Substitutions in an antibody Fv against a bacterial zinc transporter

Target, a bacterial zinc transporter (possibly one domain of it): MSHHDHDDHHHNDGHAHAHSHSHHHDHAPAEMSFPEKMIKLLDHWIKHNDEHAKTYKGWADQARQNHLGRAALLIEEAAAMNLAVNEKFEQARALVDKK

Starting antibody Fv: VH: QVQLVQSGAEVKKPGSSVKVSCKASGYTDRLYRLHWVRQAPGQGLEWIGYINTRIDLIEYNQKFKDKATITADESTNTAYMELSSLRSEDTAVYYCARILFLGSYWGQGTLVTVSS VL: DIQMTQSPSTLSASVGDRVTITCSASSSLFAIHWYQQKPGKAPKLLIYTTSNLQSGVPARFSGSGSGTEFTLTISSLQPDDFATYYCHQLVRTPPTFGQGTKVEVK

Modelled complex:
Amino acid sequence: MSHHDHDDHHHNDGHAHAHSHSHHHDHAPAEMSFPEKMIKLLDHWIKHNDEHAKTYKGWADQARQNHLGRAALLIEEAAAMNLAVNEKFEQARALVDKK
Amino acid sequence: QVQLVQSGAEVKKPGSSVKVSCKASGYTDRLYRLHWVRQAPGQGLEWIGYINTRIDLIEYNQKFKDKATITADESTNTAYMELSSLRSEDTAVYYCARILFLGSYWGQGTLVTVSS
Amino acid sequence: DIQMTQSPSTLSASVGDRVTITCSASSSLFAIHWYQQKPGKAPKLLIYTTSNLQSGVPARFSGSGSGTEFTLTISSLQPDDFATYYCHQLVRTPPTFGQGTKVEVK
Repeated sequence: MSHHDHDDHHHNDGHAHAHSHSHHHDHAPAEMSFPEKMIKLLDHWIKHNDEHAKTYKGWADQARQNHLGRAALLIEEAAAMNLAVNEKFEQARALVDKK
Repeated sequence: QVQLVQSGAEVKKPGSSVKVSCKASGYTDRLYRLHWVRQAPGQGLEWIGYINTRIDLIEYNQKFKDKATITADESTNTAYMELSSLRSEDTAVYYCARILFLGSYWGQGTLVTVSS
Repeated sequence: DIQMTQSPSTLSASVGDRVTITCSASSSLFAIHWYQQKPGKAPKLLIYTTSNLQSGVPARFSGSGSGTEFTLTISSLQPDDFATYYCHQLVRTPPTFGQGTKVEVK
């Protein structure tokens, strides 16, 4: 079966009516320029790195509570370094935004 | 350039509360990684907490967890810090600051004086 | 909490003197900041990430160090440099400041 695939054909002989041509009312939104794409990408990276830094701090706290204090210190430092990475992304974003 | 402009000085009675504002202006800056720092008269600098509105994160120094409440209004690009149950020991200049590894920007400070 | 201990707490100096302020951290840090503060004003960033001079800060200021020991140096003290100086760490939570070093006229 099912019918047979899907593909995708589930079409329909019986609705060979004009696909009410009205089916394409709008084109896709205008394509973003490369600078606009870069800004969206940088914003995405910054947000994800902020979330990662928060997660690392949370696990550092858990590690500390479970007698893994030396590991916790290193994980907390990694979270701080990840926030420093975001500062470079913010600087890059500002340069792209000037163009 | 980022600018942080704080609300004016306040004189308050013990037991009351105060809400200090910090408006960010400049390019497309957001209220993220914005810190609050206090300085009592003749004393050093003491971190209160911070906010990152990008991920809805607020952190407090344990010492101020029951004293300070940090909020933000992104529509006006303004952060707030409310101090409750004021006592004379809360008399200080309160700063907002964006403190980064690669730089920092500080508000002008808000003097809060608690006296009867 | 990371304790940041500055030395000295007060320093009397004359214009033209070489001034050195130290900051000792209770555990290793990969970076610290140095601030200058004058009465009635917000702290002003001088040195970020241990050794990088902030834009607009005179070249007579420099920072160095690593691990637990950090130094701020003013190569030739000027009248504008009489102020209080703070070291600050942002690596561990809570962020902490040194107790300050007041540089005053001899």

The site was a helical surface where target I46, L73, A80, M81, L83 and A84 lay among acids (D50, E51, E76, E77, E87, E90) and lysines (K47, K54, K57, K88). Residues are numbered sequentially along each chain, not by an antibody convention. All structures and outcomes here were predicted rather than measured, and real binding may differ. Each design was built on and compared with the best so far, called the reference, which was initially the starting Fv.

1. Heavy-chain Y32F and E59N changed a CDR-H1 tyrosine that lay against target E90 and a CDR-H2 glutamate salt-bridged to target K57. The model suggested that the pair hindered recognition, and it was dropped. Neither new residue kept a steady contact, and heavy-chain R33 lost its bridge to target E87, so weaker charge pairing was a plausible cause.

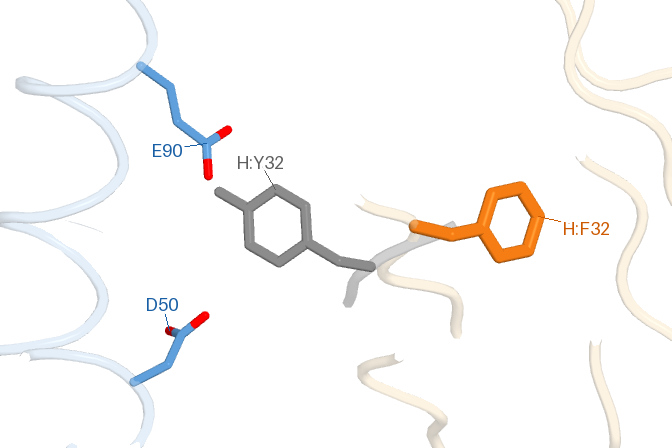
Heavy-chain Y32F near target D50 and E90, with the old side chain gray, the new one orange and target residues blue. Throughout, dashed lines are the polar contacts of just the one model drawn; only those that persist from model to model count as bonds in the text.

2. Heavy-chain L100D and light-chain F30Q replaced a CDR-H3 leucine touching target E87 and a CDR-L1 ring covering target E77, A80 and M81. They yielded a binder predicted to grip far less firmly, and were discarded. It could not be placed reliably on the target, so contacts offered no explanation. An acid beside E87 and the loss of nonpolar cover were both suspects.

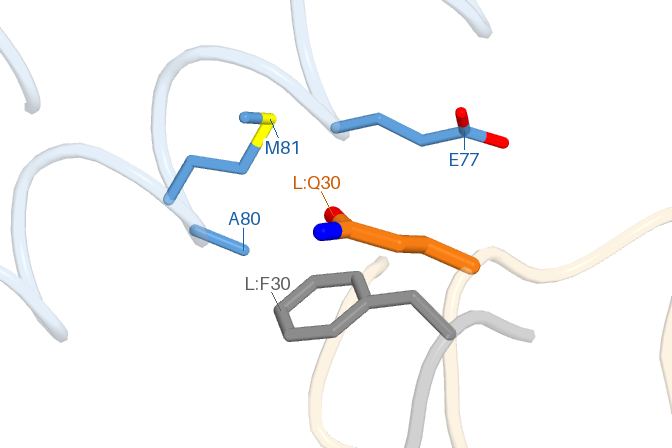
Light-chain F30Q with target E77, A80 and M81.

3. Heavy-chain R33I and L100K altered a CDR-H1 arginine, which bridged to target E87 and hydrogen-bonded to the target L83 backbone, and the leucine beside E87. Afterward, the binder was expected to hold about as tightly as the reference, which stayed. I33 made no lasting contact, while K100 touched target E87 and bridged to E90, perhaps offsetting the loss.

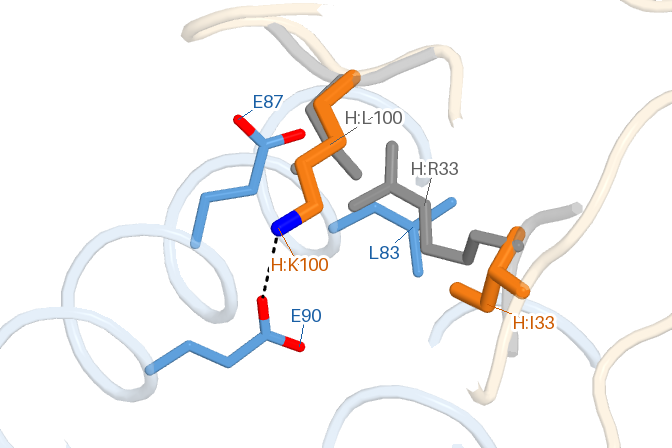
Heavy-chain R33I and L100K with target L83, E87 and E90.

4. Heavy-chain L102Q changed a CDR-H3 leucine resting on target E87 and K88, while light-chain R92Q changed a CDR-L3 arginine contacting target L73 and E76. Predicted recognition was essentially unaffected, and neither was kept. Q102 retained the backbone hydrogen bond to target E87 and added a bond to K88; Q92 touched only target E76. Gains and losses may have balanced.

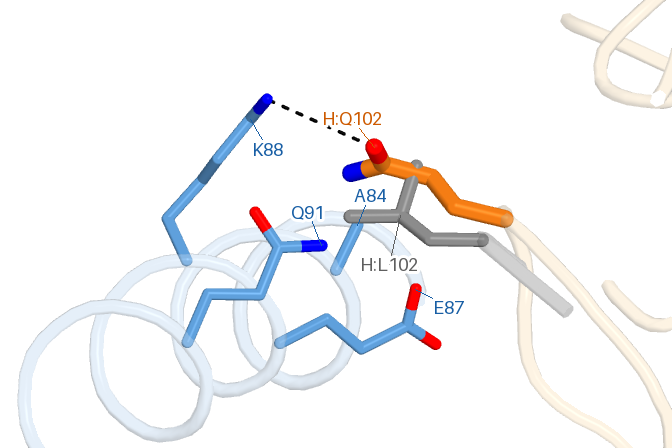
Heavy-chain L102Q with target A84, E87, K88 and Q91.

5. Heavy-chain L57D put an acid in CDR-H2 where leucine had leaned on target K54. This yielded a binder predicted to grip more firmly, which became the reference. D57 kept that contact and added a salt bridge to the lysine, the likely source of the gain. The pose also shifted, bringing heavy-chain R54 into a bridge with target D43 but close to the like-charged target R93.

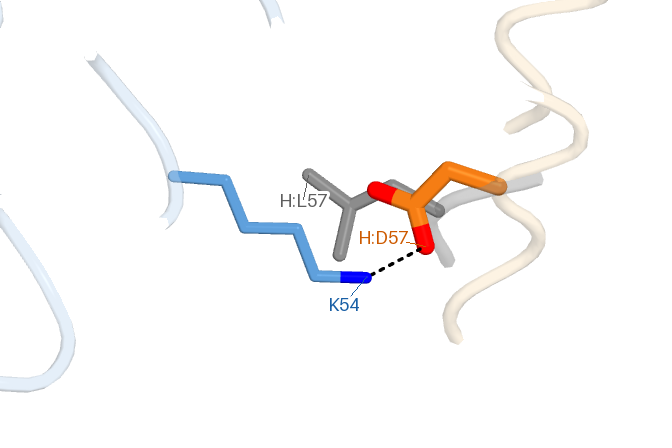
Heavy-chain L57D with target K54.

6. Light-chain R92Q came alone this time, replacing an arginine that now bridged to target E76 and lay against the like-charged target R64. The modelled binder then held more loosely than the reference, so arginine stayed. Glutamine hydrogen-bonded to E76 and rested against it, apparently too little to replace the charge pair. Heavy-chain R54 also lost its bridge to target E90.

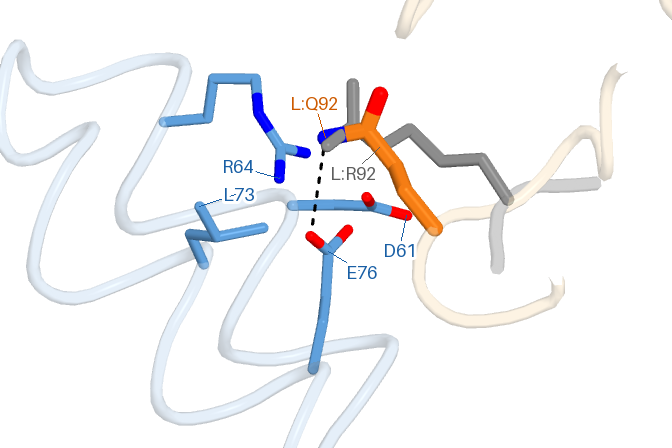
Light-chain R92Q with target D61, R64, L73 and E76.

7. Heavy-chain D57V and E59S removed the acid paired with target K54 and another that grazed it. The model suggested that they greatly hindered recognition, and both were dropped. V57 still touched the lysine but could not form a salt bridge, and S59 had no stable partner. This supported a need for negative charge here, without separating the two substitutions.

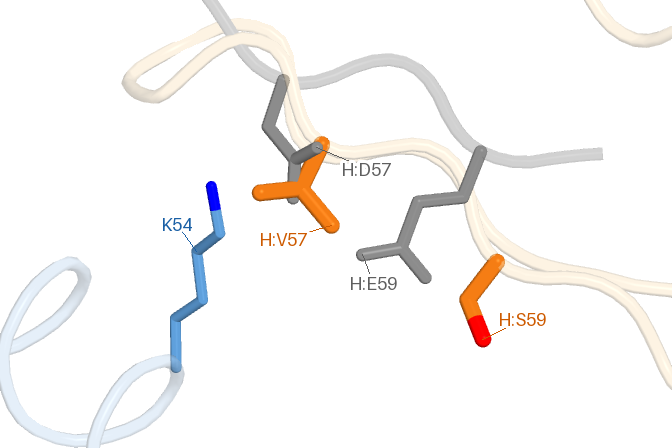
Heavy-chain D57V and E59S with target K54.

8. Heavy-chain L100K and L102F replaced CDR-H3 leucines that both touched target E87, the latter also A84. The resulting binder had a firmer predicted grip and became the reference. K100 lay against target E87, while F102 kept the backbone bond and spread across target A84, E87 and K88. The pose shifted, with new bridges from heavy-chain R54 to target D50 and heavy-chain R98 to target E90. A broader ring and a positive charge near acids could each have helped.

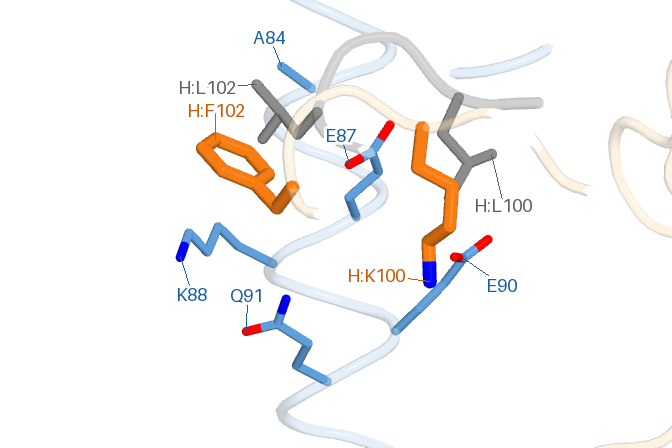
Heavy-chain L100K and L102F with target A84, E87, K88, E90 and Q91.

9. Heavy-chain I55L and K100R changed a CDR-H2 isoleucine lying across target D50, E51 and K54, and the lysine against target E87. Afterward, the binder was expected to hold more loosely, and the pair was set aside. L55 touched target K47 instead of K54. R100 gained a bridge to target E90, but heavy-chain R54 lost its bridge to target D50, so disturbed neighbors may have outweighed the gain.

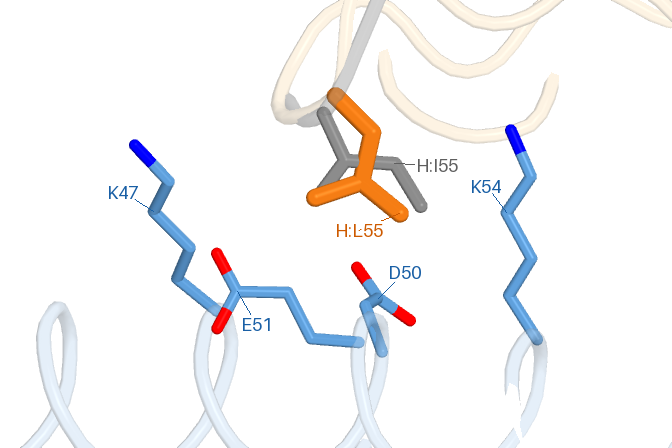
Heavy-chain I55L with target K47, D50, E51 and K54.

10. Light-chain R92L replaced an arginine that lay on target L73 and E76, bonding to the backbone of the first and bridging to the second. The model suggested little effect on recognition, so the reference stood. Leucine kept only the packing, while light-chain T93 gained a hydrogen bond to target E76. The charge seemed dispensable when nonpolar contact with L73 remained.

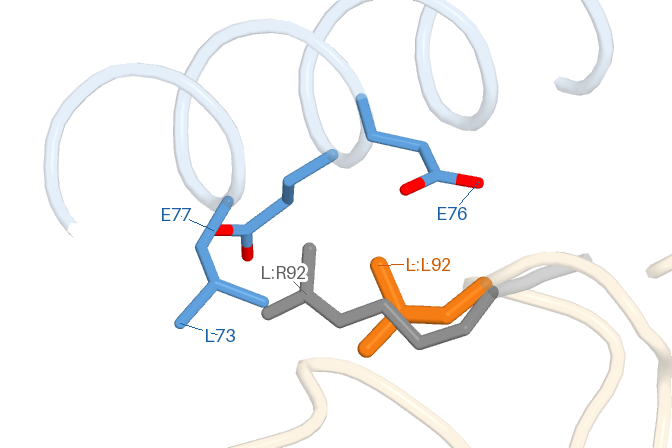
Light-chain R92L with target L73, E76 and E77.

11. Heavy-chain F101P removed a CDR-H3 ring covering target A80, A84 and E87, and light-chain F30L removed the ring over target E77, A80 and M81. They yielded a far weaker predicted grip and were discarded. P101 touched target L83 and A84 but, lacking an amide hydrogen, lost the backbone bond to E87. L30 reached only target E77. Losing that bond and uncovering the nonpolar patch could both have contributed.

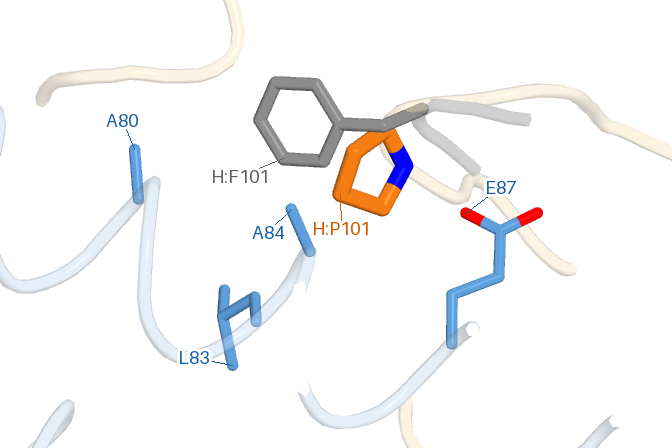
Heavy-chain F101P with target A80, L83, A84 and E87.

12. Heavy-chain R33L and light-chain R92K replaced arginines, the first now bridged to target D50 and E90, the second contacting target L73 and E76. The modelled binder then held far more loosely, and neither was kept. L33 had no steady contact; K92 touched target E76 without bridging and sat near the positive target R64. Lost pairing with the target's acids probably contributed.

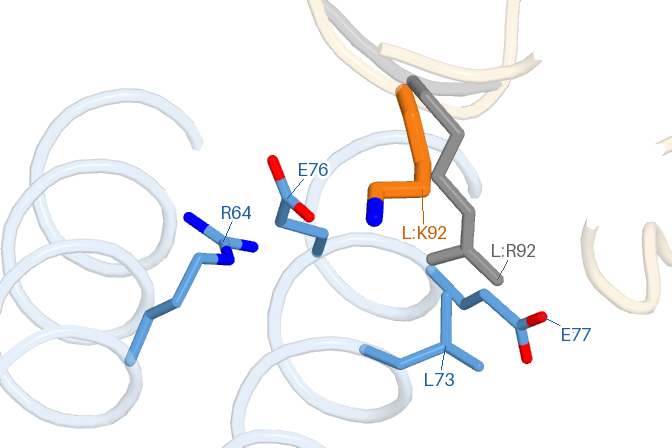
Light-chain R92K with target R64, L73, E76 and E77.

13. Heavy-chain R33K and E59L changed the arginine spanning target D50 and E90 and a glutamate that brushed target K54 and K57. The model suggested that they hindered recognition, leaving the reference unchanged. K33 bridged only to target D50, and L59 found no stable partner. Lysine's compact amine may have been unable to span the acids as arginine's broad guanidinium had, though E59L could also have mattered.

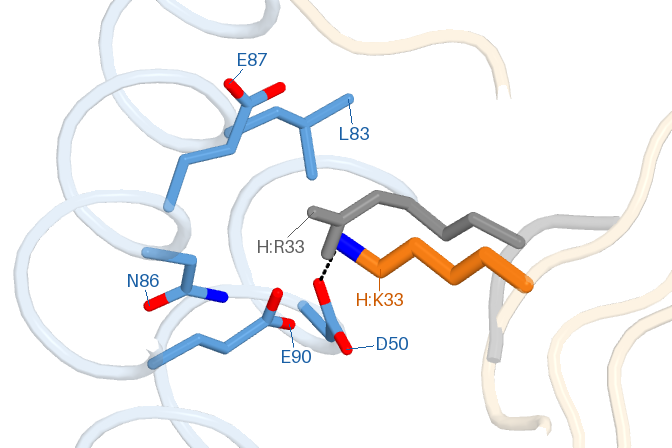
Heavy-chain R33K with target D50, L83, N86, E87 and E90.

14. Heavy-chain F102L removed the ring over target A84, E87 and K88, while light-chain V91I enlarged a CDR-L3 valine touching target E77. The resulting binder was predicted to grip far less firmly and was dropped. L102 no longer reached target K88, and I91 only skimmed target K57, E76 and A80. Heavy-chain F101 and light-chain F30 also lost some packing, suggesting a poorer fit across several loops.

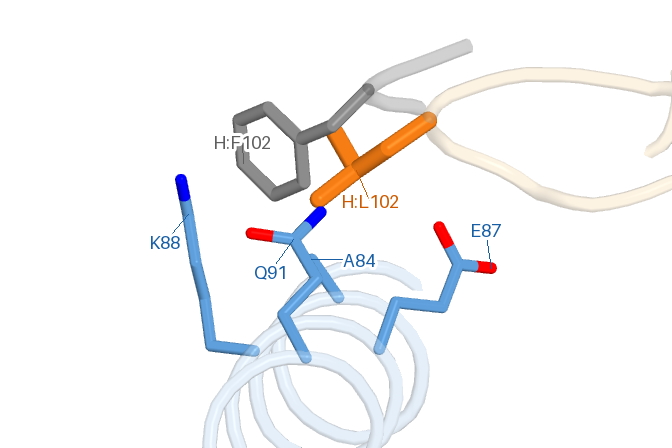
Heavy-chain F102L with target A84, E87, K88 and Q91.

15. Heavy-chain R54F replaced a CDR-H2 arginine that lay along target I46 and K47 and bridged to D50 and E90. Afterward, the binder was expected to hold more loosely, so arginine stayed. The ring touched only target I46. As a lone substitution, this was cleaner evidence that nonpolar bulk could not replace a positive charge between those acids.

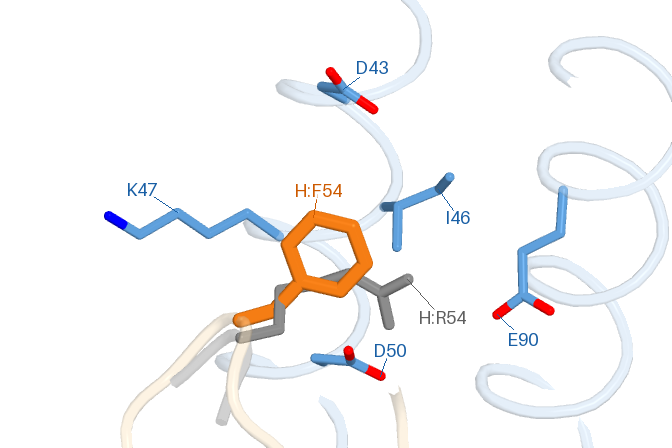
Heavy-chain R54F with target D43, I46, K47, D50 and E90.

16. Heavy-chain I55Q and F101L changed the isoleucine on target D50, E51 and K54 and the ring on target A80, A84 and E87. The model suggested poorer recognition, and both were set aside. In a shifted pose, Q55 touched target D50 and bonded to the K47 backbone, while L101 kept target A80 and A84 but lost E87, backbone bond included. Reduced coverage at either position could have been responsible.

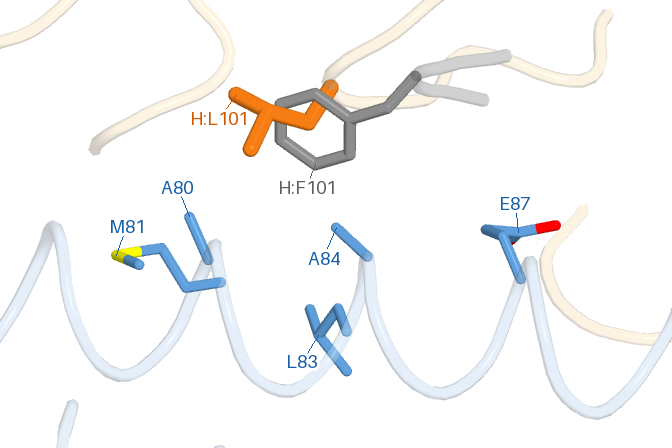
Heavy-chain F101L with target A80, M81, L83, A84 and E87.

17. Light-chain L90I and V91E altered a CDR-L3 leucine that grazed target A80 and the valine against target E77. They yielded a less firm predicted grip and were not kept. I90 brushed target L83, while E91 touched target A80 and placed its negative charge near E77. Repulsion between those acids was a likely contributor.

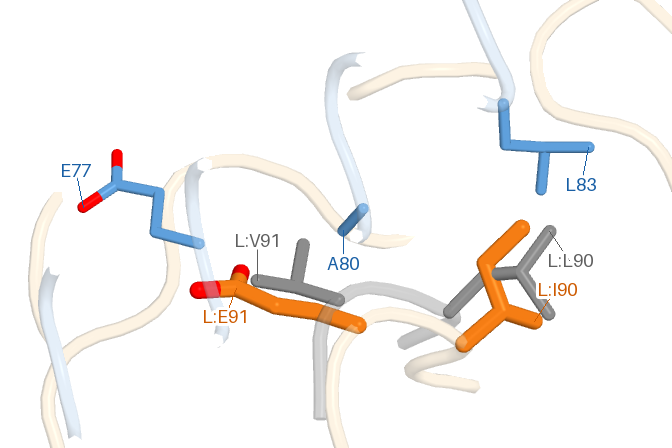
Light-chain L90I and V91E with target E77, A80 and L83.

18. Light-chain R92Y and P95L replaced the arginine on target L73 and E76 and a CDR-L3 proline with no steady target contact. The modelled binder then held more tightly than the reference, and both were kept. Y92 gave up the salt bridge but retained the bond to the target L73 backbone and covered L73, E76 and E77. The ring's wider surface may have helped. L95 made no steady contact either, but could have acted through loop shape.

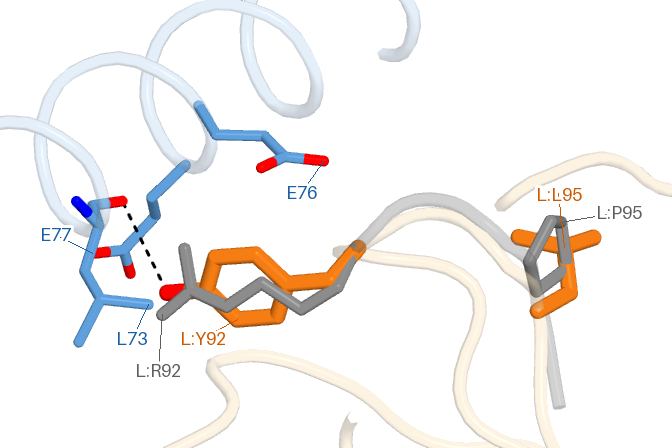
Light-chain R92Y and P95L with target L73, E76 and E77.

Design 18 was the best overall, with predicted binding far better than that of the start. It carried heavy-chain L57D, L100K and L102F and light-chain R92Y and P95L.

Final Fv: VH: QVQLVQSGAEVKKPGSSVKVSCKASGYTDRLYRLHWVRQAPGQGLEWIGYINTRIDDIEYNQKFKDKATITADESTNTAYMELSSLRSEDTAVYYCARIKFFGSYWGQGTLVTVSS VL: DIQMTQSPSTLSASVGDRVTITCSASSSLFAIHWYQQKPGKAPKLLIYTTSNLQSGVPARFSGSGSGTEFTLTISSLQPDDFATYYCHQLVYTPLTFGQGTKVEVK

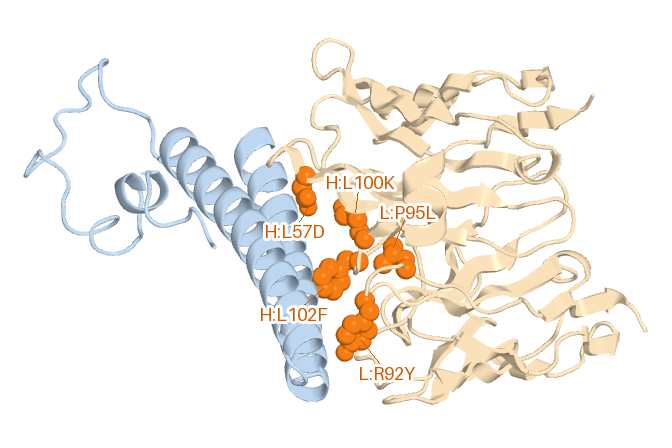
The whole final complex, with the target pale blue, the binder pale orange and side chains that differ from the start as orange spheres.

Overall, the predictions favored aromatic cover along the target helix from L73 to K88. Light-chain F30 and heavy-chain F101 and F102 lay over target A80 and A84, whose small side chains probably left room for rings, and the CDR-H3 backbone hydrogen-bonded to target E87. Heavy-chain K100 and light-chain Y92 flanked this patch in the best design, though each arrived with a partner and neither earned sole credit.

Beside that patch, the predictions favored complementary charges: an acid at heavy-chain 57 for target K54, and arginine at heavy-chain 54 for target D50 and E90, both supported by lone substitutions. Paired substitutions gave weaker support for keeping heavy-chain R33, I55 and E59 and the small, nonpolar light-chain V91. The changes to avoid, on these predictions, were shrinking the rings, breaking the CDR-H3 backbone bonds, removing the CDR-H2 charges and placing acids beside target E77 or E87.